Substitutions in a minibinder against a Cryptosporangium MarR regulator

The target is a MarR family DNA-binding transcriptional regulator from Cryptosporangium.

Target sequence: MTDERPIGYWVKSVDRLLEEVFERALTERRIARRHWQTMNVLAAGPRTVAEIAEQLTPFLGADTISAPEVLADLRELGWIAVPDGRYALTEDGQSALESLRAEVLGLRRQATDGVSDEDYRTTVATLRRMSENLHTVG

Starting binder sequence: SSARRRRRNLSSEEREERVRRFLRDYLKHGGSNGSDDLEDMMWLFFFAFDIPVTVEEFERALAEA

Here is the predicted structure of the unmutated complex.
């Protein structure tokens, strides 16, 4: 059975579906992508509010407001604490982070079900080359 | 959409430092025996930070972790 849809359709489909499945996993835990990003920042060590805000993807005005709100949500969940002016993951927060990381790795396995290692590597190389070619068009 | 994904450009050194921080935590809690596939770690890192690190940058950071 041959699917005649063009490669551009499949590129957009995979990108969107990966994002949607992951965001659903976050929503089930009552968090969003910025909470997830913040937890990963804190996993590398305690940080001040300013340091966290700097490492989040900044967008004029919006990111400044959302960093304190994200931290408040994570504190309410019991996943972070601020013992001495620096936010850090609690034991529960570290456990939640590890659970989410396991789901992300599981997503890779699910997405590549029925895809051989050779086909996967070829796909990556092809997409990389197409991306390189498009960068030279502009 | 694409405006929500804006980010500052990071230098190669900054990207490698982010990978090293991630690896120190990840190897301590989730991949301590070093048996994880390079692609698994890069996949997870990309989902965690949305930073498109090259294989070479990731490998350099891994060698130092």
């Amino acid at each position: 059975m041959t699917d005649e849809r063009p490669i551009g359709y499949w590129v957009k489909s995979v990108d969107r579906l990966l994002e949607e499945v992951f965001e659903r996993a976050l929503t089930e835990r009552r968090i969003a992508r910025r909470h997830w990003q913040t937890m990963n920042v804190l996993a590398a060590g305690p940080r001040t509010v300013a340091e966290i805000a700097e490492q989040l993807t900044p967008f004029l005005g919006a990111d400044t407001i959302s960093a304190p709100e994200v931290l408040a949500d994570l504190r309410e969940l019991g996943w972070i604490a601020v013992p001495d002016g620096r936010y850090a993951l609690t034991e529960d927060g570290q456990s939640a982070l590890e659970s989410l990381r396991a789901e992300v790795l599981g997503l890779r396995r699910q997405a590549t079900d029925g895809v051989s290692d050779e086909d996967y590597r070829t796909t990556v190389a092809t997409l990389r080359r197409m991306s390189e070619n498009l960068h030279t068009v502009g | 959409s694409s405006a929500r994904r804006r980010r500052r450009n990071l230098s190669s050194e900054e990207r490698e430092e982010r990978v090293r921080r991630f690896l120190r935590d990840y190897l301590k809690h989730g991949g301590s025996n070093g048996s994880d596939d390079l692609e698994d770690m890069m996949w997870l890192f990309f989902f965690a930070f949305d930073i498109p690190v090259t294989v070479e940058e990731f490998e350099r950071a891994l060698a130092e972790a």

All structures and outcomes here reflect a computational prediction of the interface, and none comes from an experiment.

The first mutant changes binder arginine 6 to glutamine, arginine 21 to tryptophan and aspartate 25 to tryptophan, and is predicted to impair binding. Trp21 meets target Gln55, while Trp25 spreads over target Ala43, Leu97, Glu98 and Arg101 but gives up a salt bridge to Arg101. Position 6 makes no stable contact either way. The starting design remains the running best.

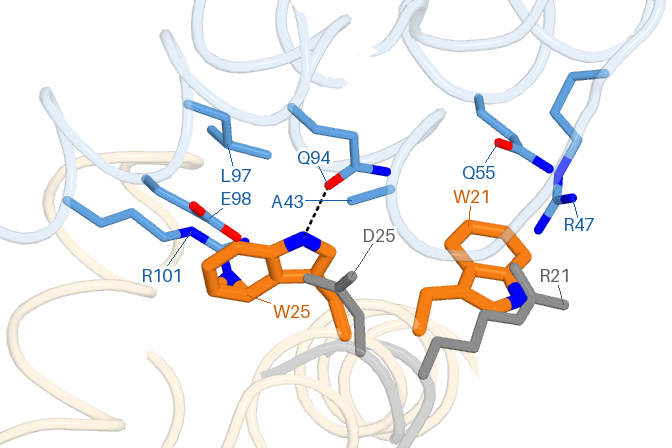
Arginine 21 and aspartate 25 to tryptophan near target Gln55 and Arg101, with old side chains gray, new ones orange and target residues blue. These views use one predicted model apiece and draw its polar contacts as dashes; the description keeps to bonds found in a majority of the models.

Changing arginine 21 to methionine and aspartate 25 to glycine is predicted to improve binding. Met21 replaces a positive charge near target Arg47 with nonpolar contact against target Val41 and Ala44. Gly25 only grazes the target, and binder Phe22 now reaches target Asn40. Reduced repulsion and a closer fit may outweigh the lost Asp25 salt bridge. Both substitutions enter the running best.

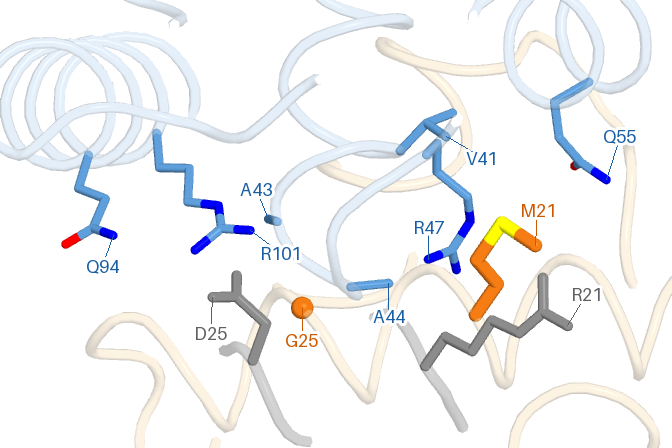
Arginine 21 to methionine and aspartate 25 to glycine, with target Val41, Ala44, Arg47 and Arg101.

Tyrosine 26 to glutamine, lysine 28 to leucine and alanine 48 to leucine are together predicted to be deleterious. Gln26 retains target Arg101, and Leu28 makes no stable contact. Leu48 extends from target Trp36 onto Gln37 and Asn40, while binder Phe22 and Phe49 both lose Asn40, suggesting that the larger side chain crowds its neighbors.

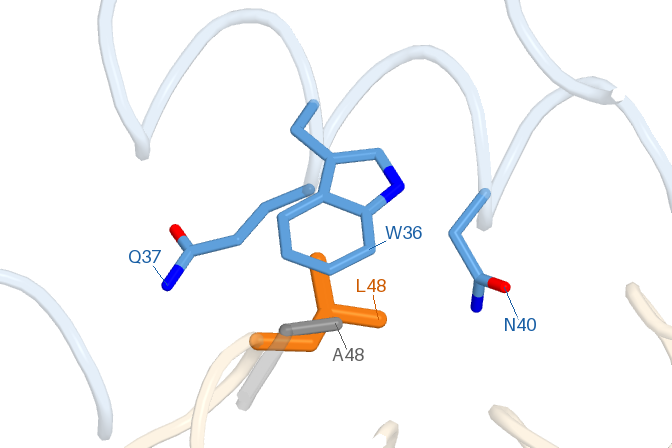
Alanine 48 to leucine beside target Trp36, Gln37 and Asn40.

A mutant with arginine 18 to leucine, phenylalanine 22 to serine, tyrosine 26 to histidine and aspartate 40 to asparagine is predicted to impair binding severely. It cannot be placed reliably on the target, so its contacts are unknown. Neutralizing Asp40 removes the partner of target Arg108 and Arg109, but replacing the rings against target Asn40 and Arg101 may also contribute.

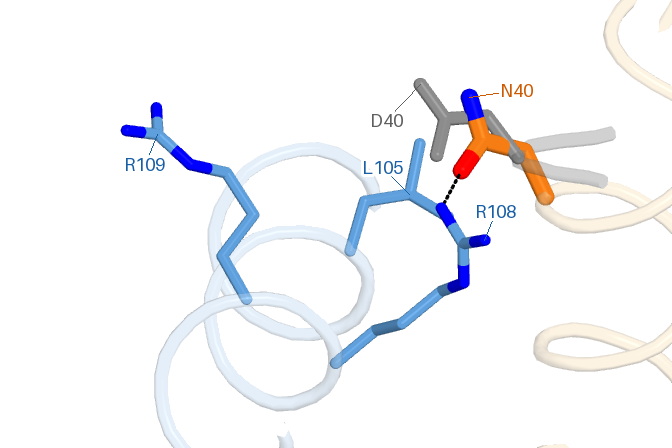
Aspartate 40 to asparagine, with target Leu105, Arg108 and Arg109.

Combining arginine 18 to lysine, lysine 28 to glutamine, aspartate 37 to asparagine and tryptophan 43 to phenylalanine is predicted to be neutral. Phe43 still lies against target Val104 and Arg108, but loses target Leu18, Phe22 and a hydrogen bond to the Val104 backbone. Lys18 gains hydrogen bonding to target Gln55. The smaller ring may be adequate, or the effects may offset each other. The running best is unchanged.

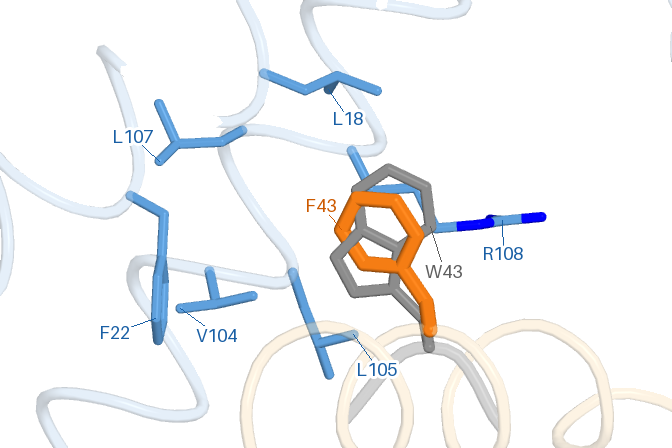
Tryptophan 43 to phenylalanine among target Leu18, Phe22, Val104 and Arg108.

Aspartate 37 to proline, leucine 44 to methionine and phenylalanine 47 to leucine are predicted to impair binding. Leu47 keeps target Phe22 and Arg33 but loses Trp36, which binder Met44 picks up, and Pro37 stays off the interface. Leucine may fill this aromatic site less well, although the contacts do not single out a cause.

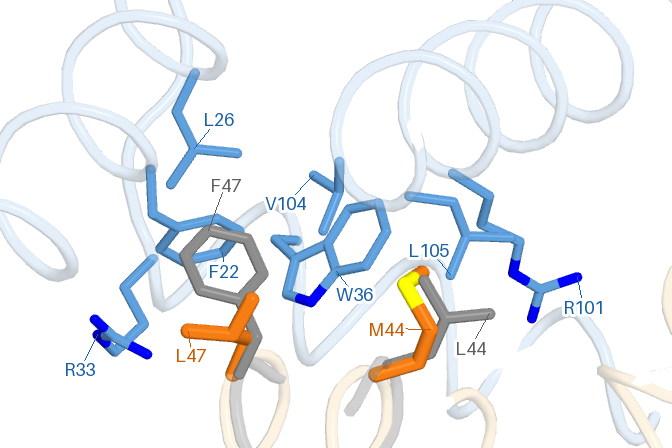
Leucine 44 to methionine and phenylalanine 47 to leucine near target Phe22, Trp36 and Val104.

The combination of arginine 6 to leucine, glycine 25 to leucine, phenylalanine 49 to histidine and isoleucine 51 to leucine is predicted to be strongly deleterious. No dependable bound arrangement emerges. In the running best, Phe49 covers target Gln37, Asn40 and Val41, and Ile51 meets target Phe59. A more polar ring at 49 and added bulk at 25 are plausible liabilities.

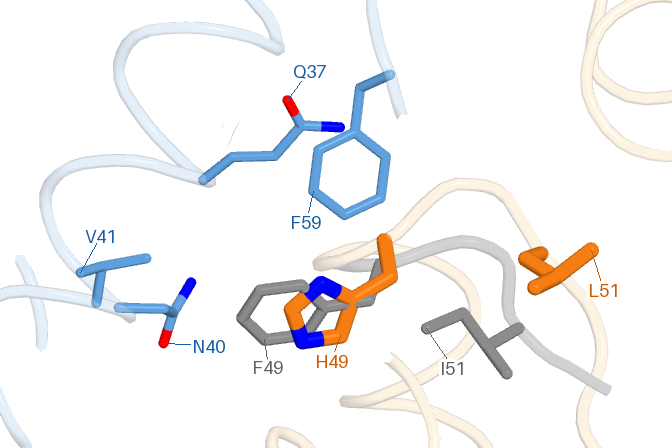
Phenylalanine 49 to histidine and isoleucine 51 to leucine, with target Gln37, Asn40, Val41 and Phe59.

Changing arginine 18 to glycine, lysine 28 to arginine, phenylalanine 49 to isoleucine and isoleucine 51 to valine is predicted to be deleterious. Ile49 leaves target Gln37, Asn40 and Val41 to join binder Val51 on target Phe59. Arg28 gains a hydrogen bond to the target Ala44 backbone, apparently too little to compensate. Gly18 may also destabilize the binder's second helix.

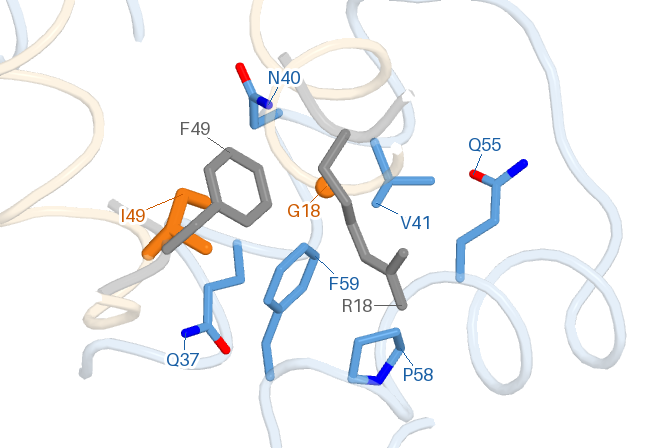
Phenylalanine 49 to isoleucine and arginine 18 to glycine, with target Asn40, Val41, Gln55 and Phe59.

Tryptophan 43 to glutamate, phenylalanine 47 to isoleucine and alanine 48 to serine are jointly predicted to impair binding. Glu43 abandons target Leu18, Phe22 and Val104 for a salt bridge with Arg108, while binder Asp40 loses its own bridge there. Ile47 loses target Trp36, to which Ser48 forms a hydrogen bond. The new polar contacts seem a poor exchange for nonpolar burial.

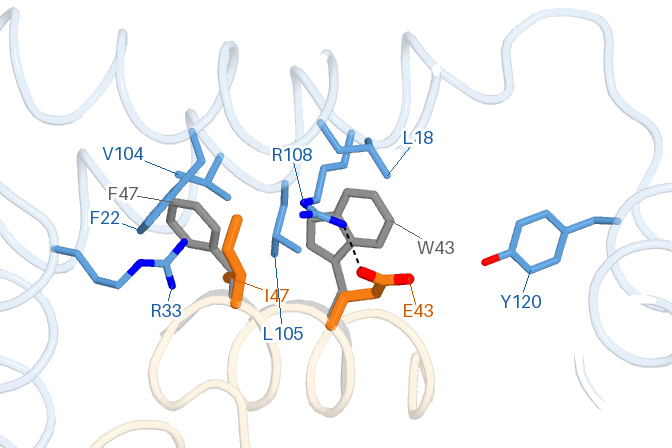
Tryptophan 43 to glutamate and phenylalanine 47 to isoleucine near target Leu18, Phe22, Val104 and Arg108.

Pairing tyrosine 26 to tryptophan with histidine 29 to tyrosine is predicted to be deleterious. Trp26 stays against target Arg101, and Tyr29 adds contact with target Ala43 and a hydrogen bond to target Gln94. These contacts do not explain the decline.

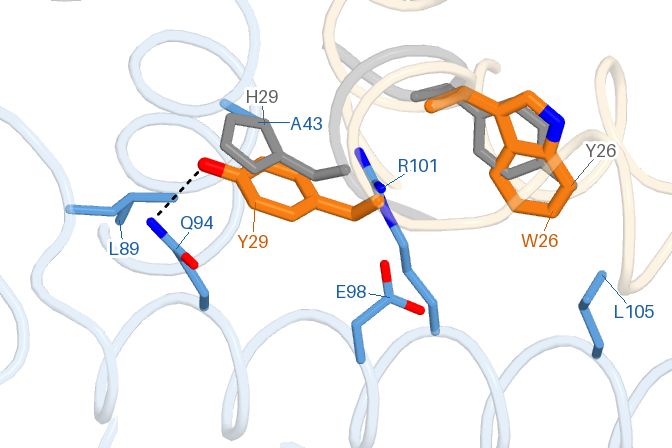
Tyrosine 26 to tryptophan and histidine 29 to tyrosine beside target Ala43, Gln94 and Arg101.

A mutant carrying arginine 18 to tyrosine, phenylalanine 47 to methionine and valine 55 to glutamate is predicted to be beneficial. Where Arg18 only skims the surface, Tyr18 rests on target Gln55 and Phe59 and hydrogen bonds to the Gln55 backbone. Met47 keeps target Phe22 and Arg33 and trades Trp36 for Val104; its unbranched chain may fit better than leucine or isoleucine. Binder Glu55 has no stable target contact. All three pass into the running best, with their separate effects unresolved.

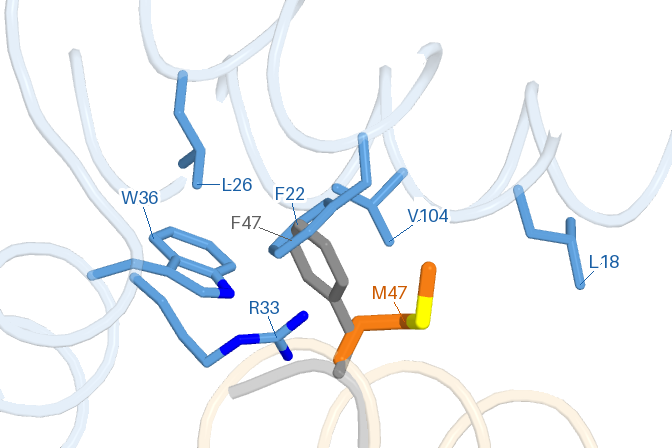
Phenylalanine 47 to methionine among target Phe22, Arg33, Trp36 and Val104.

Tryptophan 43 to threonine with phenylalanine 49 to leucine is predicted to impair binding sharply. Thr43 touches target Leu105 and Arg108 but no longer Leu18 or Val104. Leu49 keeps target Gln37 and exchanges Asn40 and Val41 for Phe59. Both smaller side chains appear to leave uncovered the surfaces that the rings occupy.

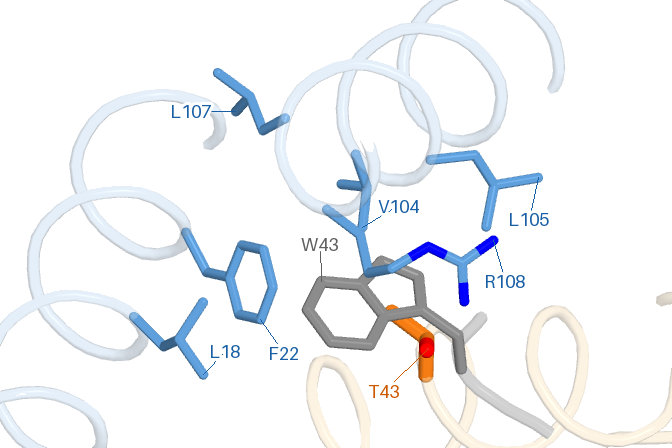
Tryptophan 43 to threonine, with target Leu18, Val104, Leu105 and Arg108.

Together, tyrosine 18 to glutamine, glycine 30 to tyrosine, glutamate 39 to tryptophan and aspartate 50 to lysine are predicted to be highly deleterious. The binder shifts, and Gln18 loses the tyrosine's hold on target Gln55 and Phe59. Lys50 pairs with target Glu19 but brings a positive charge near target Arg33. These changes may outweigh the new contacts of Tyr30 with target Arg101 and of Trp39 with target Tyr120 and Arg121.

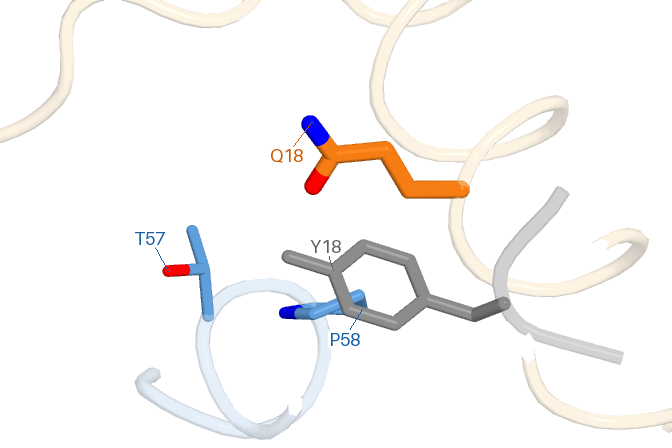
Tyrosine 18 to glutamine near target Thr57 and Pro58, with the old binder superimposed on the new pose.

Changing leucine 10 to tyrosine, phenylalanine 22 to leucine and phenylalanine 49 to isoleucine is predicted to impair binding greatly. Tyr10 adds a hydrogen bond to the target Pro58 backbone, but Leu22 and Ile49 scarcely reach the target. The binder repositions, and its Tyr26 moves from target Arg101 to Trp36 and Asn40. The two phenylalanines on Asn40 may therefore help set the binder's orientation.

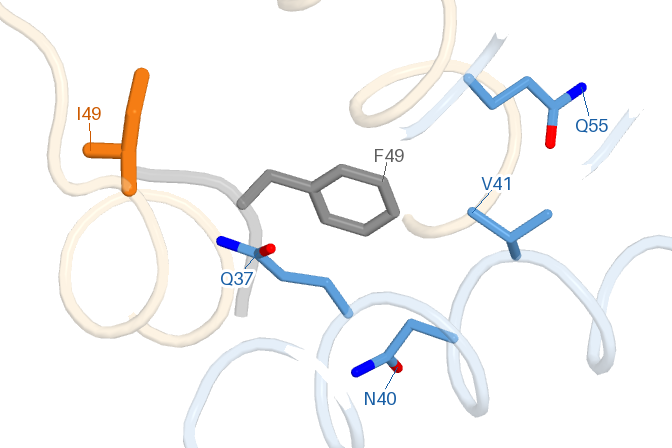
Phenylalanine 49 to isoleucine, with target Gln37, Asn40 and Val41.

Leucine 10 to methionine, methionine 21 to leucine, lysine 28 to arginine and aspartate 50 to glutamate are predicted to improve binding. Glu50 forms salt bridges with target Arg33 and Arg34, probably through its longer reach, despite lying near target Glu19. Leu21 contacts target Val41 in place of Gln55, Arg28 hydrogen bonds to the target Ala43 backbone, and Met10 retains target Pro58. Binder Ala3 and Arg6 also engage the target's Thr57 to Leu60 segment. This mutant becomes the running best, though no single substitution can be credited.

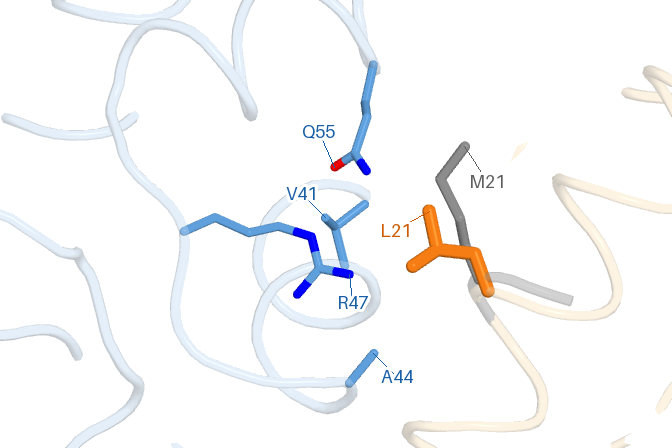
Methionine 21 to leucine near target Val41, Ala44, Arg47 and Gln55.

The set of arginine 6 to alanine, glycine 25 to aspartate, serine 32 to threonine and leucine 44 to lysine is predicted to be strongly deleterious. Ala6 forfeits hydrogen bonds to the backbone of target Thr57 and Leu60. Lys44 brings charge to a nonpolar patch, keeping target Leu105 but losing Arg101 and Val104. Asp25 restores its salt bridge with target Arg101, yet binder Tyr26 loses that residue and Thr32 has no stable contact. The cost is probably shared among several sites.

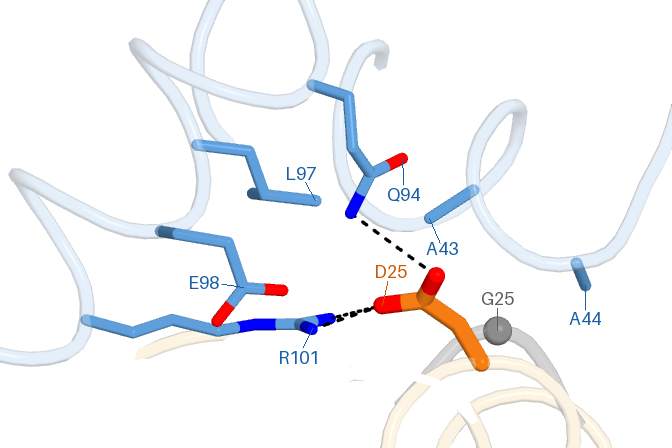
Glycine 25 to aspartate beside target Ala43, Gln94 and Arg101.

A mutant with arginine 7 to isoleucine, leucine 21 to threonine, asparagine 33 to tryptophan and leucine 44 to methionine is predicted to impair binding. Thr21 and Met44 keep their predecessors' partners, and Trp33 settles against target Glu98. Ile7 loses target Pro58, and binder Glu39 loses its salt bridge with target Arg108. These modest differences leave the cause unclear.

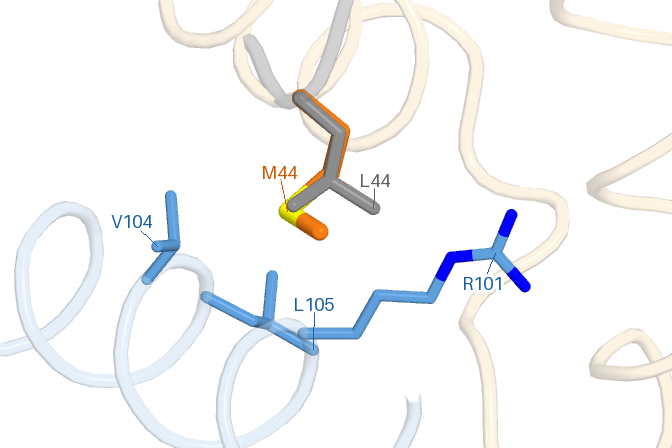
Leucine 44 to methionine against target Arg101, Val104 and Leu105.

Arginine 24 to glutamate with glutamate 39 to leucine is predicted to be neutral. Glu24 keeps target Ala44 while removing a positive charge near target Arg47. Leu39 exchanges the salt bridge to target Arg108 for contact with target Asp117, Tyr120 and Arg121. Gains and losses may balance, and neither substitution is retained.

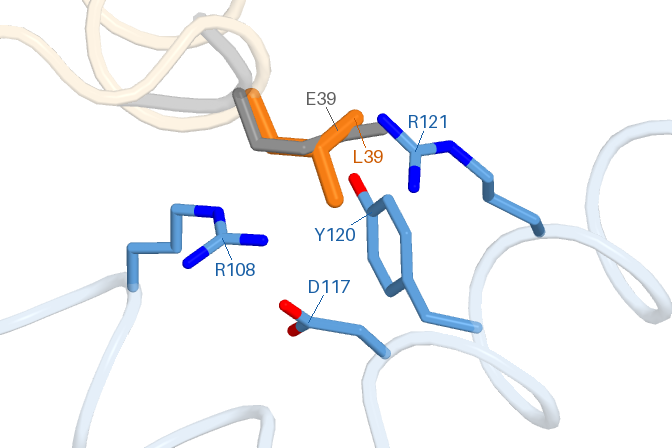
Glutamate 39 to leucine, with target Arg108, Asp117, Tyr120 and Arg121.

Glutamate 17 to alanine with glutamate 39 to leucine is predicted to leave binding about the same. Position 17 has no stable contact in either form, and Leu39 again trades target Arg108 for Tyr120, suggesting that the Glu39 salt bridge is replaceable. The running best stands.

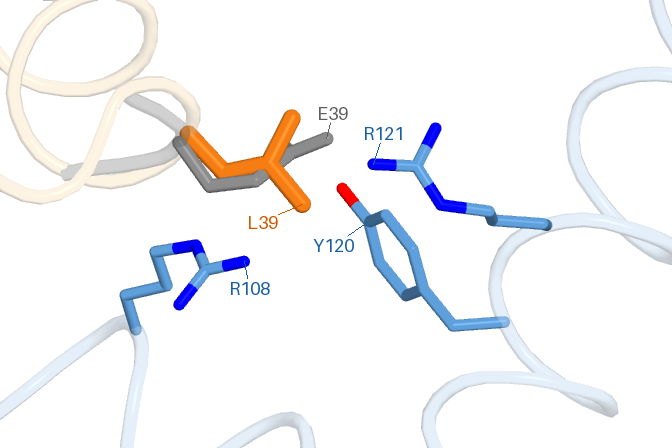
Glutamate 39 to leucine near target Arg108, Tyr120 and Arg121.

The overall best design is predicted to bind far better than the start. It carries leucine 10 to methionine, arginine 18 to tyrosine, arginine 21 to leucine, aspartate 25 to glycine, lysine 28 to arginine, phenylalanine 47 to methionine, aspartate 50 to glutamate and valine 55 to glutamate.

Final binder sequence: SSARRRRRNMSSEEREEYVRLFLRGYLRHGGSNGSDDLEDMMWLFFMAFEIPVTEEEFERALAEA

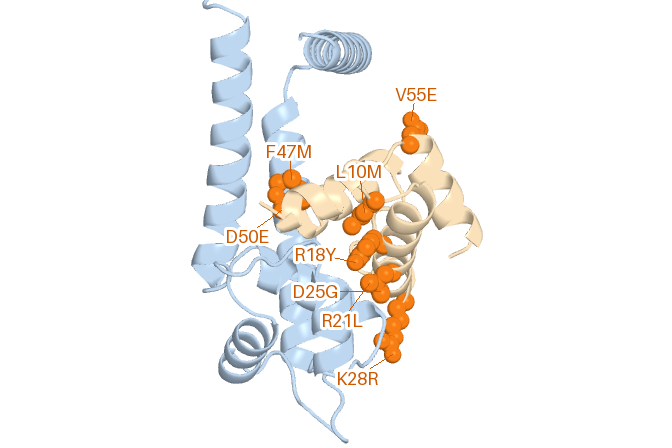
The final complex, with the target pale blue, the binder pale orange and side chains that differ from the start as orange spheres.

Because every mutant combines substitutions, preferences at single positions are inferences. The predictions favor a nonpolar core on the binder's third helix. This comprises an aromatic residue at 43 against target Val104 and Arg108, leucine at 44 against target Val104 and Leu105, methionine or phenylalanine at 47 against target Phe22, alanine at 48 beside target Trp36, and phenylalanine at 49 across target Gln37, Asn40 and Val41. Acidic residues flank that core, with binder Asp40 facing target Arg108 and Arg109 and binder Glu50 facing target Arg33 and Arg34.

On the binder's second helix, the predictions favor tyrosine at 18 for target Gln55 and Phe59, leucine or methionine at 21 near target Val41, phenylalanine at 22 on target Asn40, glycine at 25, and tyrosine at 26 on target Arg101. Binder positions 17, 24 and 39 appear to tolerate some change. The predictions disfavor bulk at binder positions 25 and 48, charge at 21, 43 or 44, branched side chains at 47, and loss of the phenylalanines at 22 and 49, even when the mutant gains contacts elsewhere.